Shaping a nanobody against a DUF695 domain

The nanobody covered a patch of beta strands and loops on a DUF695 domain-containing protein from an unclassified Dyadobacter. This surface offered aromatic and aliphatic side chains, along with exposed backbone around an aspartate-bearing turn. Every structure and every verdict on binding here came from computation, with nothing measured.

Target: MQSEFYPFQADDTRLYFDFLSVSPEKTIRKAVIFTPLSARKMFNLALVDVRPDGSVCDKTISNNGDFEKIMATVFQCVARFFEYYPWAQVYLQANTPARNRLYRIIISKELSQIKKYYEIYGTNDSVTEPFEVEKEYHHYIIKFKRI

Starting nanobody: QVQLVESGGGPVEAGGSLRLSCAASGRNPYLYNLAWFRQAPGKEREFLSVLAWFGQLLSIADSVKGRFTMSRDPAKITVYLQMNGLKPEDTAVYYCAARSIYQSGDGESESSYDDWGQGTQVTVSS

Computed backbone of the complex, before any changes:
Amino acid sequence: MQSEFYPFQADDTRLYFDFLSVSPEKTIRKAVIFTPLSARKMFNLALVDVRPDGSVCDKTISNNGDFEKIMATVFQCVARFFEYYPWAQVYLQANTPARNRLYRIIISKELSQIKKYYEIYGTNDSVTEPFEVEKEYHHYIIKFKRI
Amino acid sequence: QVQLVESGGGPVEAGGSLRLSCAASGRNPYLYNLAWFRQAPGKEREFLSVLAWFGQLLSIADSVKGRFTMSRDPAKITVYLQMNGLKPEDTAVYYCAARSIYQSGDGESESSYDDWGQGTQVTVSS
């Protein structure tokens, strides 16, 4: 276990995960949602806030010092997703430049651990390549390493 | 959009039980909060309960609280309405309704739901 993560629940399809993000000011239900894309084998990963009426918002940024713990939780959800869908590719794109920078920082920090089990790619201007720490990307693709 | 099919209705004696099912299909049916409504003859459609896509009960009407329970089978994209202690006044057409998890609003209002099933008749005899 590299980083602390929140306890989470997964549904039976492993396409929906939820957990509680706790800060000194508030508790927010968050969800990780995998949605199939039109590209074969590709799933979108969305990290969203869950409102009390059961609706979700993917535009809110929780910045209360727990982003590393949230992302560690997201990676645990990805691991559980790949237990069911080892053939799949996971597409990750942040809705804001600030969130995208945070994704890049966390992926860079954990890259050696991520690469033990996954292939991770970055895409710029339709060029997809293996993730490099010093590069900025528009989105990321994660694949499970199968022997 | 999601397609909804209700089943499990029919005649039942007062004091009896029924379990209604609502099967959701289409693109990404797991991205919907699902609700039960009913409509008795000559009356407006009445909210009963709404279950979040992650399986938590969000709301249930006081008129059925304690007698009706709602649950979900995410693997089959099916929700259930377990109805116990049925009374003649529970006689109605029971509808399943869906709203996208990306829509916010009053989850007890029928106007908040875009997708509806055709309904299943429940008839409670004395």
């Amino acid at each position: 276990m590299q980083s602390e993560f929140y306890p989470f629940q997964a549904d039976d399809t492993r396409l929906y995960f939820d957990f509680l993000s706790v800060s000194p000011e508030k508790t927010i239900r968050k969800a990780v949602i995998f949605t199939p894309l039109s590209a074969r084998k590709m799933f979108n990963l969305a990290l969203v806030d869950v409102r009390p009426d059961g609706s979700v918002c993917d535009k809110t940024i929780s910045n209360n010092g727990d982003f590393e713990k949230i992302m560690a939780t997201v990676f645990q959800c990805v691991a559980r997703f790949f237990e069911y869908y080892p053939w799949a590719q996971v597409y990750l794109q942040a809705n804001t430049p600030a969130r995208n920078r945070l994704y890049r920082i966390i992926i860079s920090k954990e890259l050696s651990q991520i690469k033990k089990y996954y292939e991770i790619y970055g895409t710029n201007d339709s060029v997809t390549e293996p993730f490099e720490v010093e590069k900025e990307y528009h989105h990321y693709i994660i694949k499970f390493k199968r022997i | 959009q999601v397609q909804l099919v209700e089943s499990g209705g029919g005649p039942v004696e007062a004091g009896g039980s029924l379990r209604l099912s609502c099967a959701a299909s289409g693109r990404n049916p797991y991205l919907y909060n699902l609700a039960w409504f009913r409509q008795a003859p000559g009356k407006e459609r009445e909210f009963l309960s709404v279950l979040a896509w992650f399986g938590q009960l969000l709301s249930i009407a006081d008129s059925v609280k304690g007698r009706f329970t709602m649950s979900r089978d995410p693997a089959k994209i099916t929700v259930y309405l377990q109805m116990n202690g049925l009374k003649p006044e529970d006689t109605a057409v029971y509808y399943c309704a869906a709203r996208s998890i990306y829509q916010s609003g009053d989850g007890e209002s029928e106007s908040s739901y875009d997708d509806w099933g055709q309904g299943t008749q429940v008839t409670v005899s004395s």

Residues are numbered sequentially along each chain, not by an antibody scheme. Each mutant was built on the best design so far, the incumbent, and compared with it.

The first mutant was Y30I/L58I. The binder's Tyr30, in CDR1, lay against target Leu15 and Tyr16 and hydrogen-bonded to the Phe34 backbone, while its Leu58, in CDR2, touched target Asp53. The pair ranked about the same and was set aside. Ile30 kept only Tyr16 and Ile58 still met Asp53, suggesting that the tyrosine's extra contacts were dispensable.

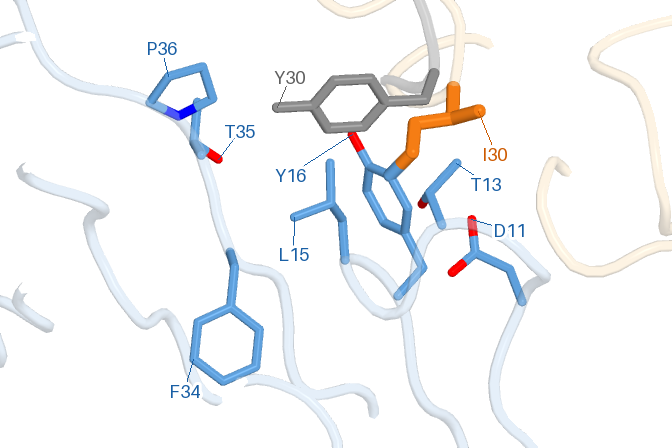
Y30I near target Leu15, Tyr16 and Phe34, with the old side chain gray, the new one orange and target residues blue. Dashes in these pictures mark polar contacts in a single prediction; the text follows the consensus of the predictions, so the two can differ.

G107P replaced a CDR3 glycine that had no lasting contact with the target. It ranked better and became the incumbent. Pro107 rested against target Asp53, although binder Tyr30 let go of Leu15. Proline restricts the backbone, so it may have steadied the loop as well as adding contact.

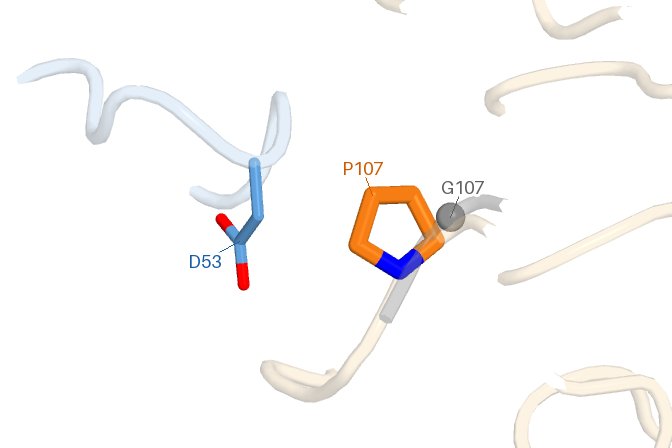
G107P beside target Asp53.

Next came N33V/I101A. The binder's Asn33, in CDR1, touched target Gly54 and hydrogen-bonded to its backbone; its Ile101, in CDR3, packed against target Val56 and shared a backbone hydrogen bond with it. This mutant ranked far worse, with no reliable binding pose. Valine cannot make a side-chain hydrogen bond and alanine offers little packing, so either loss could have been responsible.

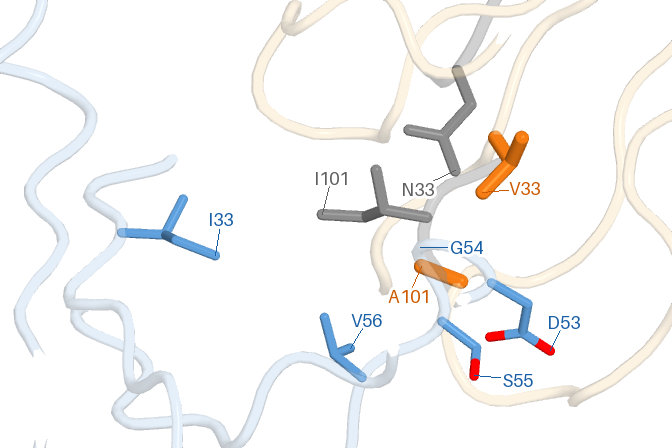
N33V/I101A with target Gly54, Val56 and their neighbors.

F54Y added a hydroxyl to a CDR2 ring lying on target Arg29 and Val50. The ranking hardly moved, and the incumbent stayed. Tyr54 kept both partners and reached target Asp18, while binder Trp53 lost target Tyr16, perhaps an even trade.

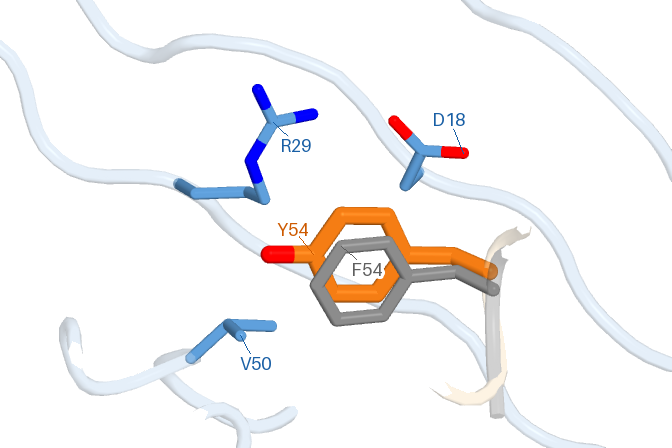
F54Y among target Asp18, Arg29 and Val50.

W53F shrank the neighboring CDR2 ring, which contacted target Tyr16, Ala31, Ile33 and Val56 and hydrogen-bonded to the Gly54 backbone. The mutant ranked better and took over. Phe53 gave up that bond and Ala31 but sat among Tyr16, Ile33, Val50 and Val56. Binder Asn28 also gained contact with target Thr35 and a hydrogen bond to the Phe34 backbone, and binder Tyr30 bonded to Asp11. The smaller ring probably fitted this hydrophobic patch better, letting CDR1 settle.

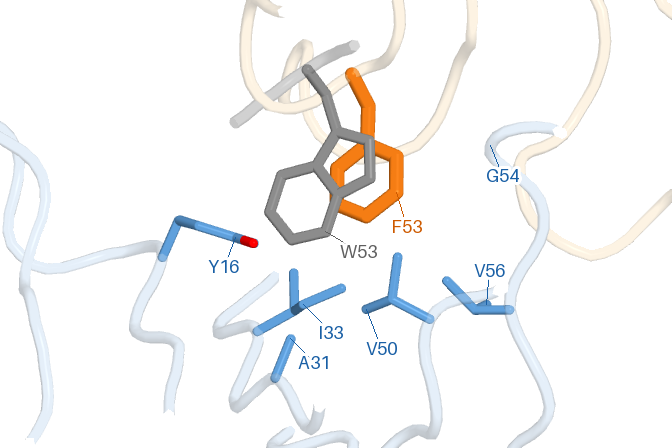
W53F with target Tyr16, Ala31, Ile33, Val50, Gly54 and Val56.

F53L/I101Y changed that phenylalanine together with the isoleucine that gripped target Val56. The result ranked far worse, and the complex could not be modelled with confidence. Leucine may have underfilled the patch, or tyrosine may have crowded the backbone pairing; the two effects could not be separated.

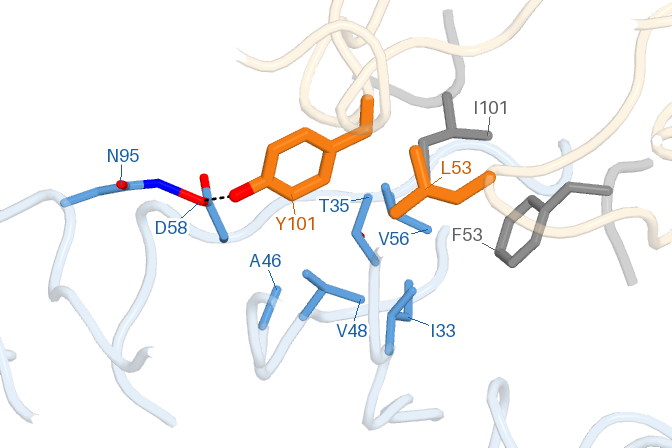
F53L/I101Y near target Ile33, Val48 and Val56.

In F54N/R99K, the binder exchanged Phe54, then touching target Tyr16, Arg29 and Val50, and CDR3's Arg99, which formed a salt bridge with target Asp53 and hydrogen-bonded to its backbone. The mutant ranked level with the incumbent and was not kept. Asn54 touched and hydrogen-bonded to Tyr16, while Lys99 only grazed Asp53. CDR1 contacts shifted, and binder Pro74 and Lys76 reached target Asp12 and Asp11, possibly offsetting the losses.

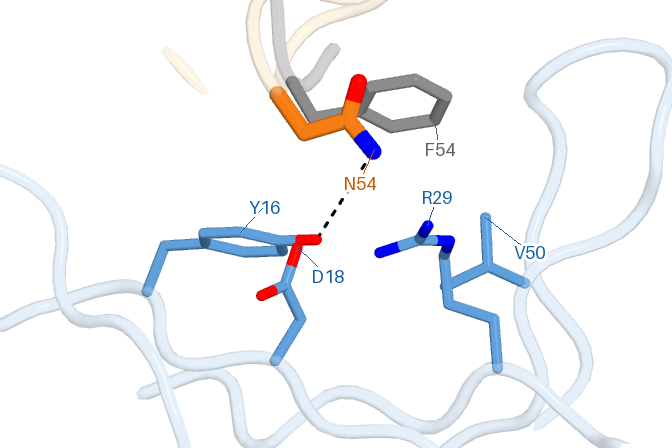
F54N with target Tyr16, Asp18, Arg29 and Val50.

N33Y/S104K altered the asparagine bonded to target Gly54 and a CDR3 serine that brushed target Arg51, Asp53 and Ser55. It ranked far worse and yielded no dependable pose. A bulky ring against the turn could have clashed, though a lysine near Arg51 might also have hurt.

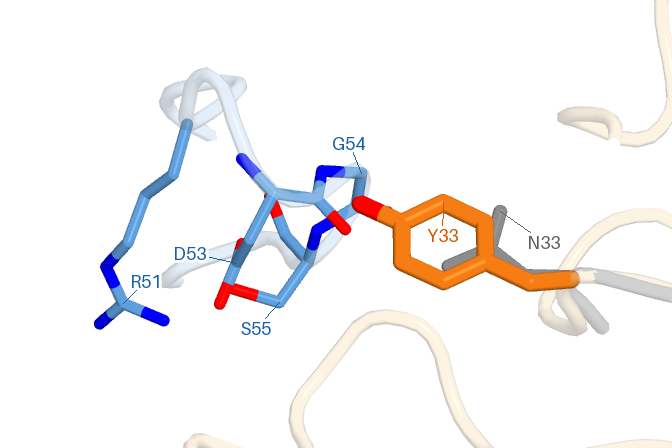
N33Y, laid onto the earlier design's pose, beside target Arg51, Asp53, Gly54 and Ser55.

N33T changed the same Gly54-bonded asparagine on its own. This one ranked worse. Thr33 held no consistent contact, and binder Asn28 and Tyr30 lost their hydrogen bonds to the target, although binder Gln56 gained one to Arg29. Threonine is polar but shorter, so asparagine's reach to the target backbone seemed to matter.

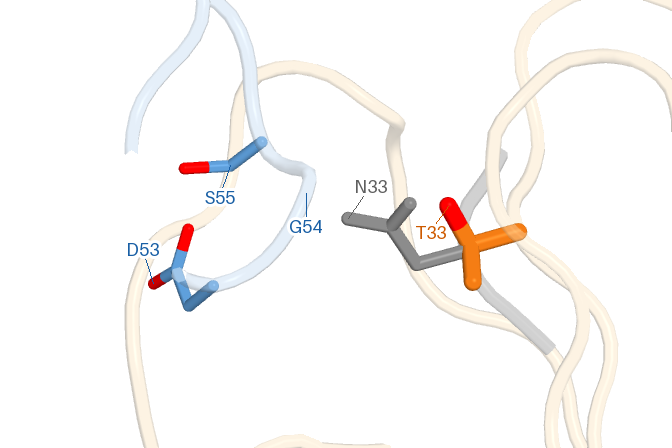
N33T near target Asp53, Gly54 and Ser55.

L58M replaced the binder leucine, which by then rested on target Gly54, with a longer, more flexible side chain. The mutant ranked far worse, with no trustworthy pose. That one contact did little to explain so large a drop. Since isoleucine had been tolerated in an earlier pair, a compact, branched shape may have suited the spot.

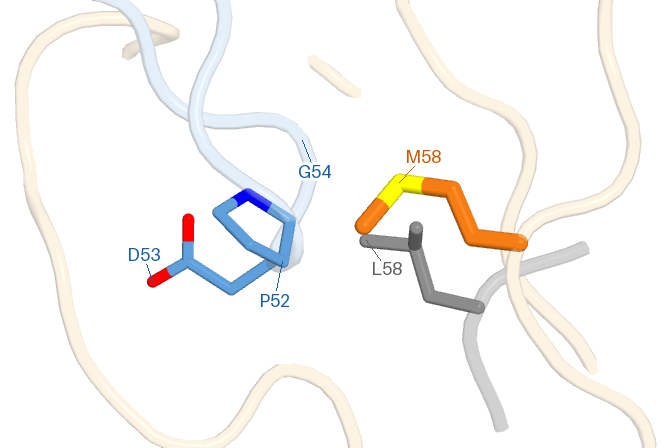
L58M beside target Pro52, Asp53 and Gly54.

Y30G removed a binder side chain that hydrogen-bonded to target Asp11 and lay against Leu15, Tyr16 and Ile33. The ranking was essentially unchanged, so the incumbent remained. Gly30 scarcely reached Tyr16 and other CDR1 contacts fell away, while binder Phe54 picked up target Asp18. The tyrosine apparently contributed less than its many contacts implied.

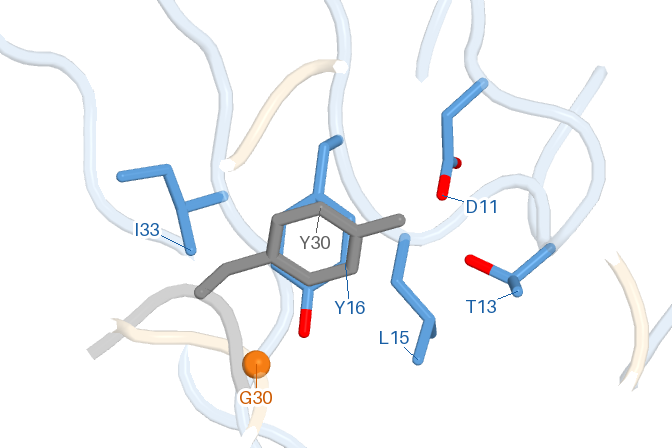
Y30G with target Asp11, Thr13, Leu15, Tyr16 and Ile33.

F53Y put a hydroxyl on the binder ring seated among target Tyr16, Ile33, Val50 and Val56. It ranked worse. Tyr53 retained only Tyr16, and binder Asn28 lost its hold on target Phe34, Thr35 and Pro36. Burying a hydroxyl without a partner is costly, which may have pushed the ring off the aliphatic residues.

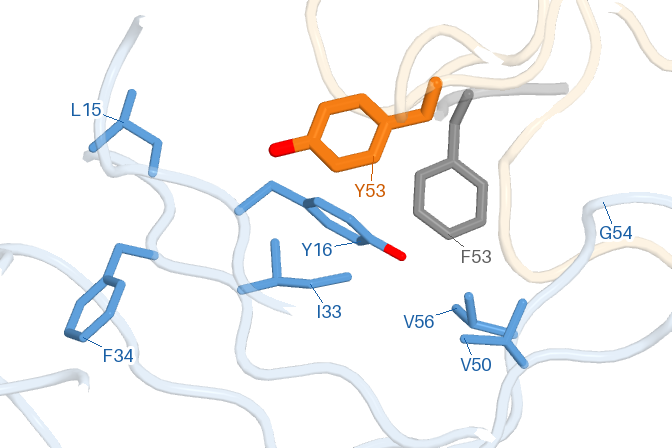
F53Y with target Tyr16, Ile33, Val50 and Val56.

L58G/Y102V trimmed the binder leucine on target Gly54 and a CDR3 tyrosine that covered target Val56 and Asp58. The pair ranked far worse, and no convincing pose emerged. Both substitutions removed packing surface, a plausible cause, but neither could be blamed individually.

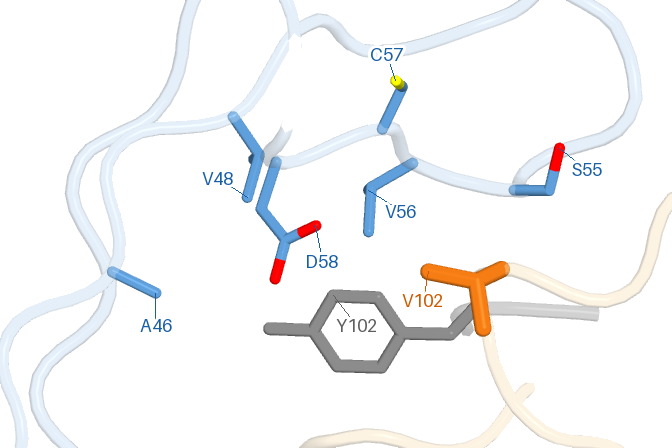
Y102V, laid onto the earlier design's pose, near target Val56 and Asp58.

F54Y/S100N revisited the binder ring on target Tyr16, Arg29 and Val50 and changed a CDR3 serine with no stable target contact. It ranked better and became the incumbent. Tyr54 kept the same partners, Asn100 found none, and CDR1 shed some contacts, so the interface did not explain the gain. F54Y alone had made no difference while the binder still carried Trp53; the benefit could have come from Asn100, the new background or both.

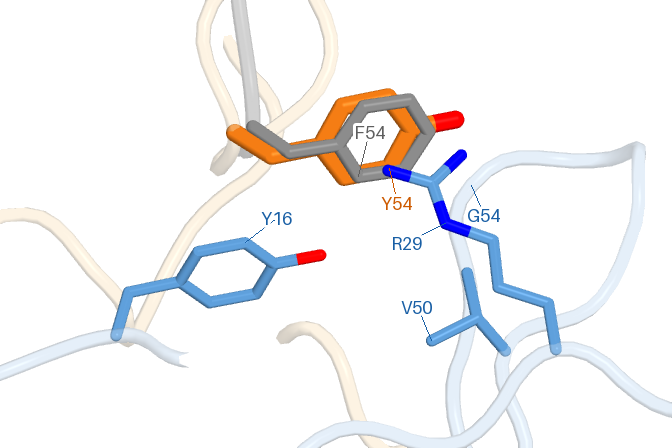
F54Y with target Tyr16, Arg29, Val50 and Gly54.

Y30R/Q103K replaced the CDR1 tyrosine, then hydrogen-bonded to target Asp11 and Thr13 and touching Leu15, Tyr16 and Ile33, and a CDR3 glutamine that skimmed target Ser55. This mutant ranked better and was carried forward. Arg30 touched only Thr13, Lys103 still just skimmed Ser55, and binder Asn28 lost a hydrogen bond to target Thr35. Added positive charge may have complemented the aspartates around the site, but no salt bridge appeared at either position, and neither substitution was tested alone.

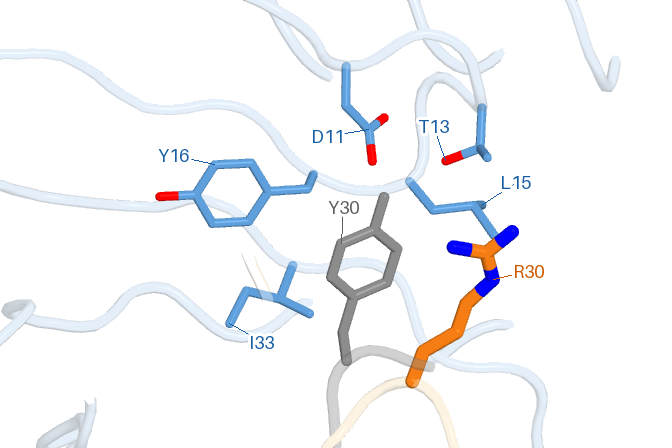
Y30R with target Asp11, Thr13, Leu15, Tyr16 and Ile33.

That mutant was the best overall. Carrying Y30R/W53F/F54Y/S100N/Q103K/G107P, it ranked far better than the starting nanobody, and its interface was predicted with confidence.

Final nanobody: QVQLVESGGGPVEAGGSLRLSCAASGRNPRLYNLAWFRQAPGKEREFLSVLAFYGQLLSIADSVKGRFTMSRDPAKITVYLQMNGLKPEDTAVYYCAARNIYKSGDPESESSYDDWGQGTQVTVSS

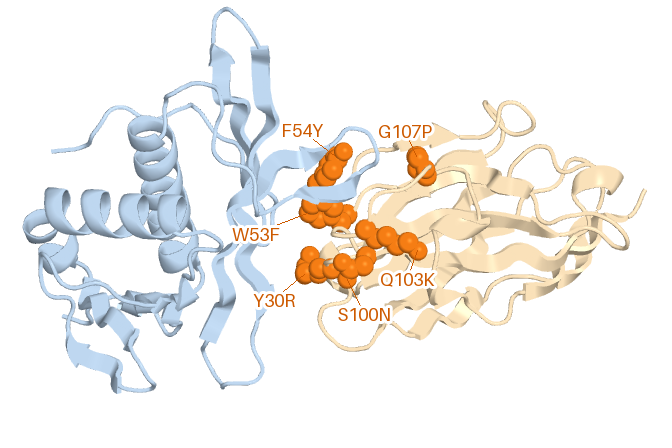
The final complex, target pale blue and binder pale orange, with side chains that differ from the start as orange spheres.

The predictions favored a binder that clasped the target's stretch from Asp53 to Val56 and covered the hydrophobic patch beside it. On the binder, that meant Asn33 bonding to the Gly54 backbone, a branched aliphatic residue at 58, and phenylalanine at 53 against target Tyr16, Ile33 and Val56. Binder Pro107 rested on target Asp53, with Arg99 and the Gly105 backbone supplying hydrogen bonds. Ile101 and Tyr102 covered target Val56 and looked worth keeping, though they were only changed in pairs. Binder positions 30 and 54 were more forgiving, with the best design holding arginine and tyrosine there, and positive charge at 30 and 103 was favored in combination. The predictions argued against replacing the binder's Asn33, putting tyrosine or tryptophan in place of its Phe53, or using methionine at 58.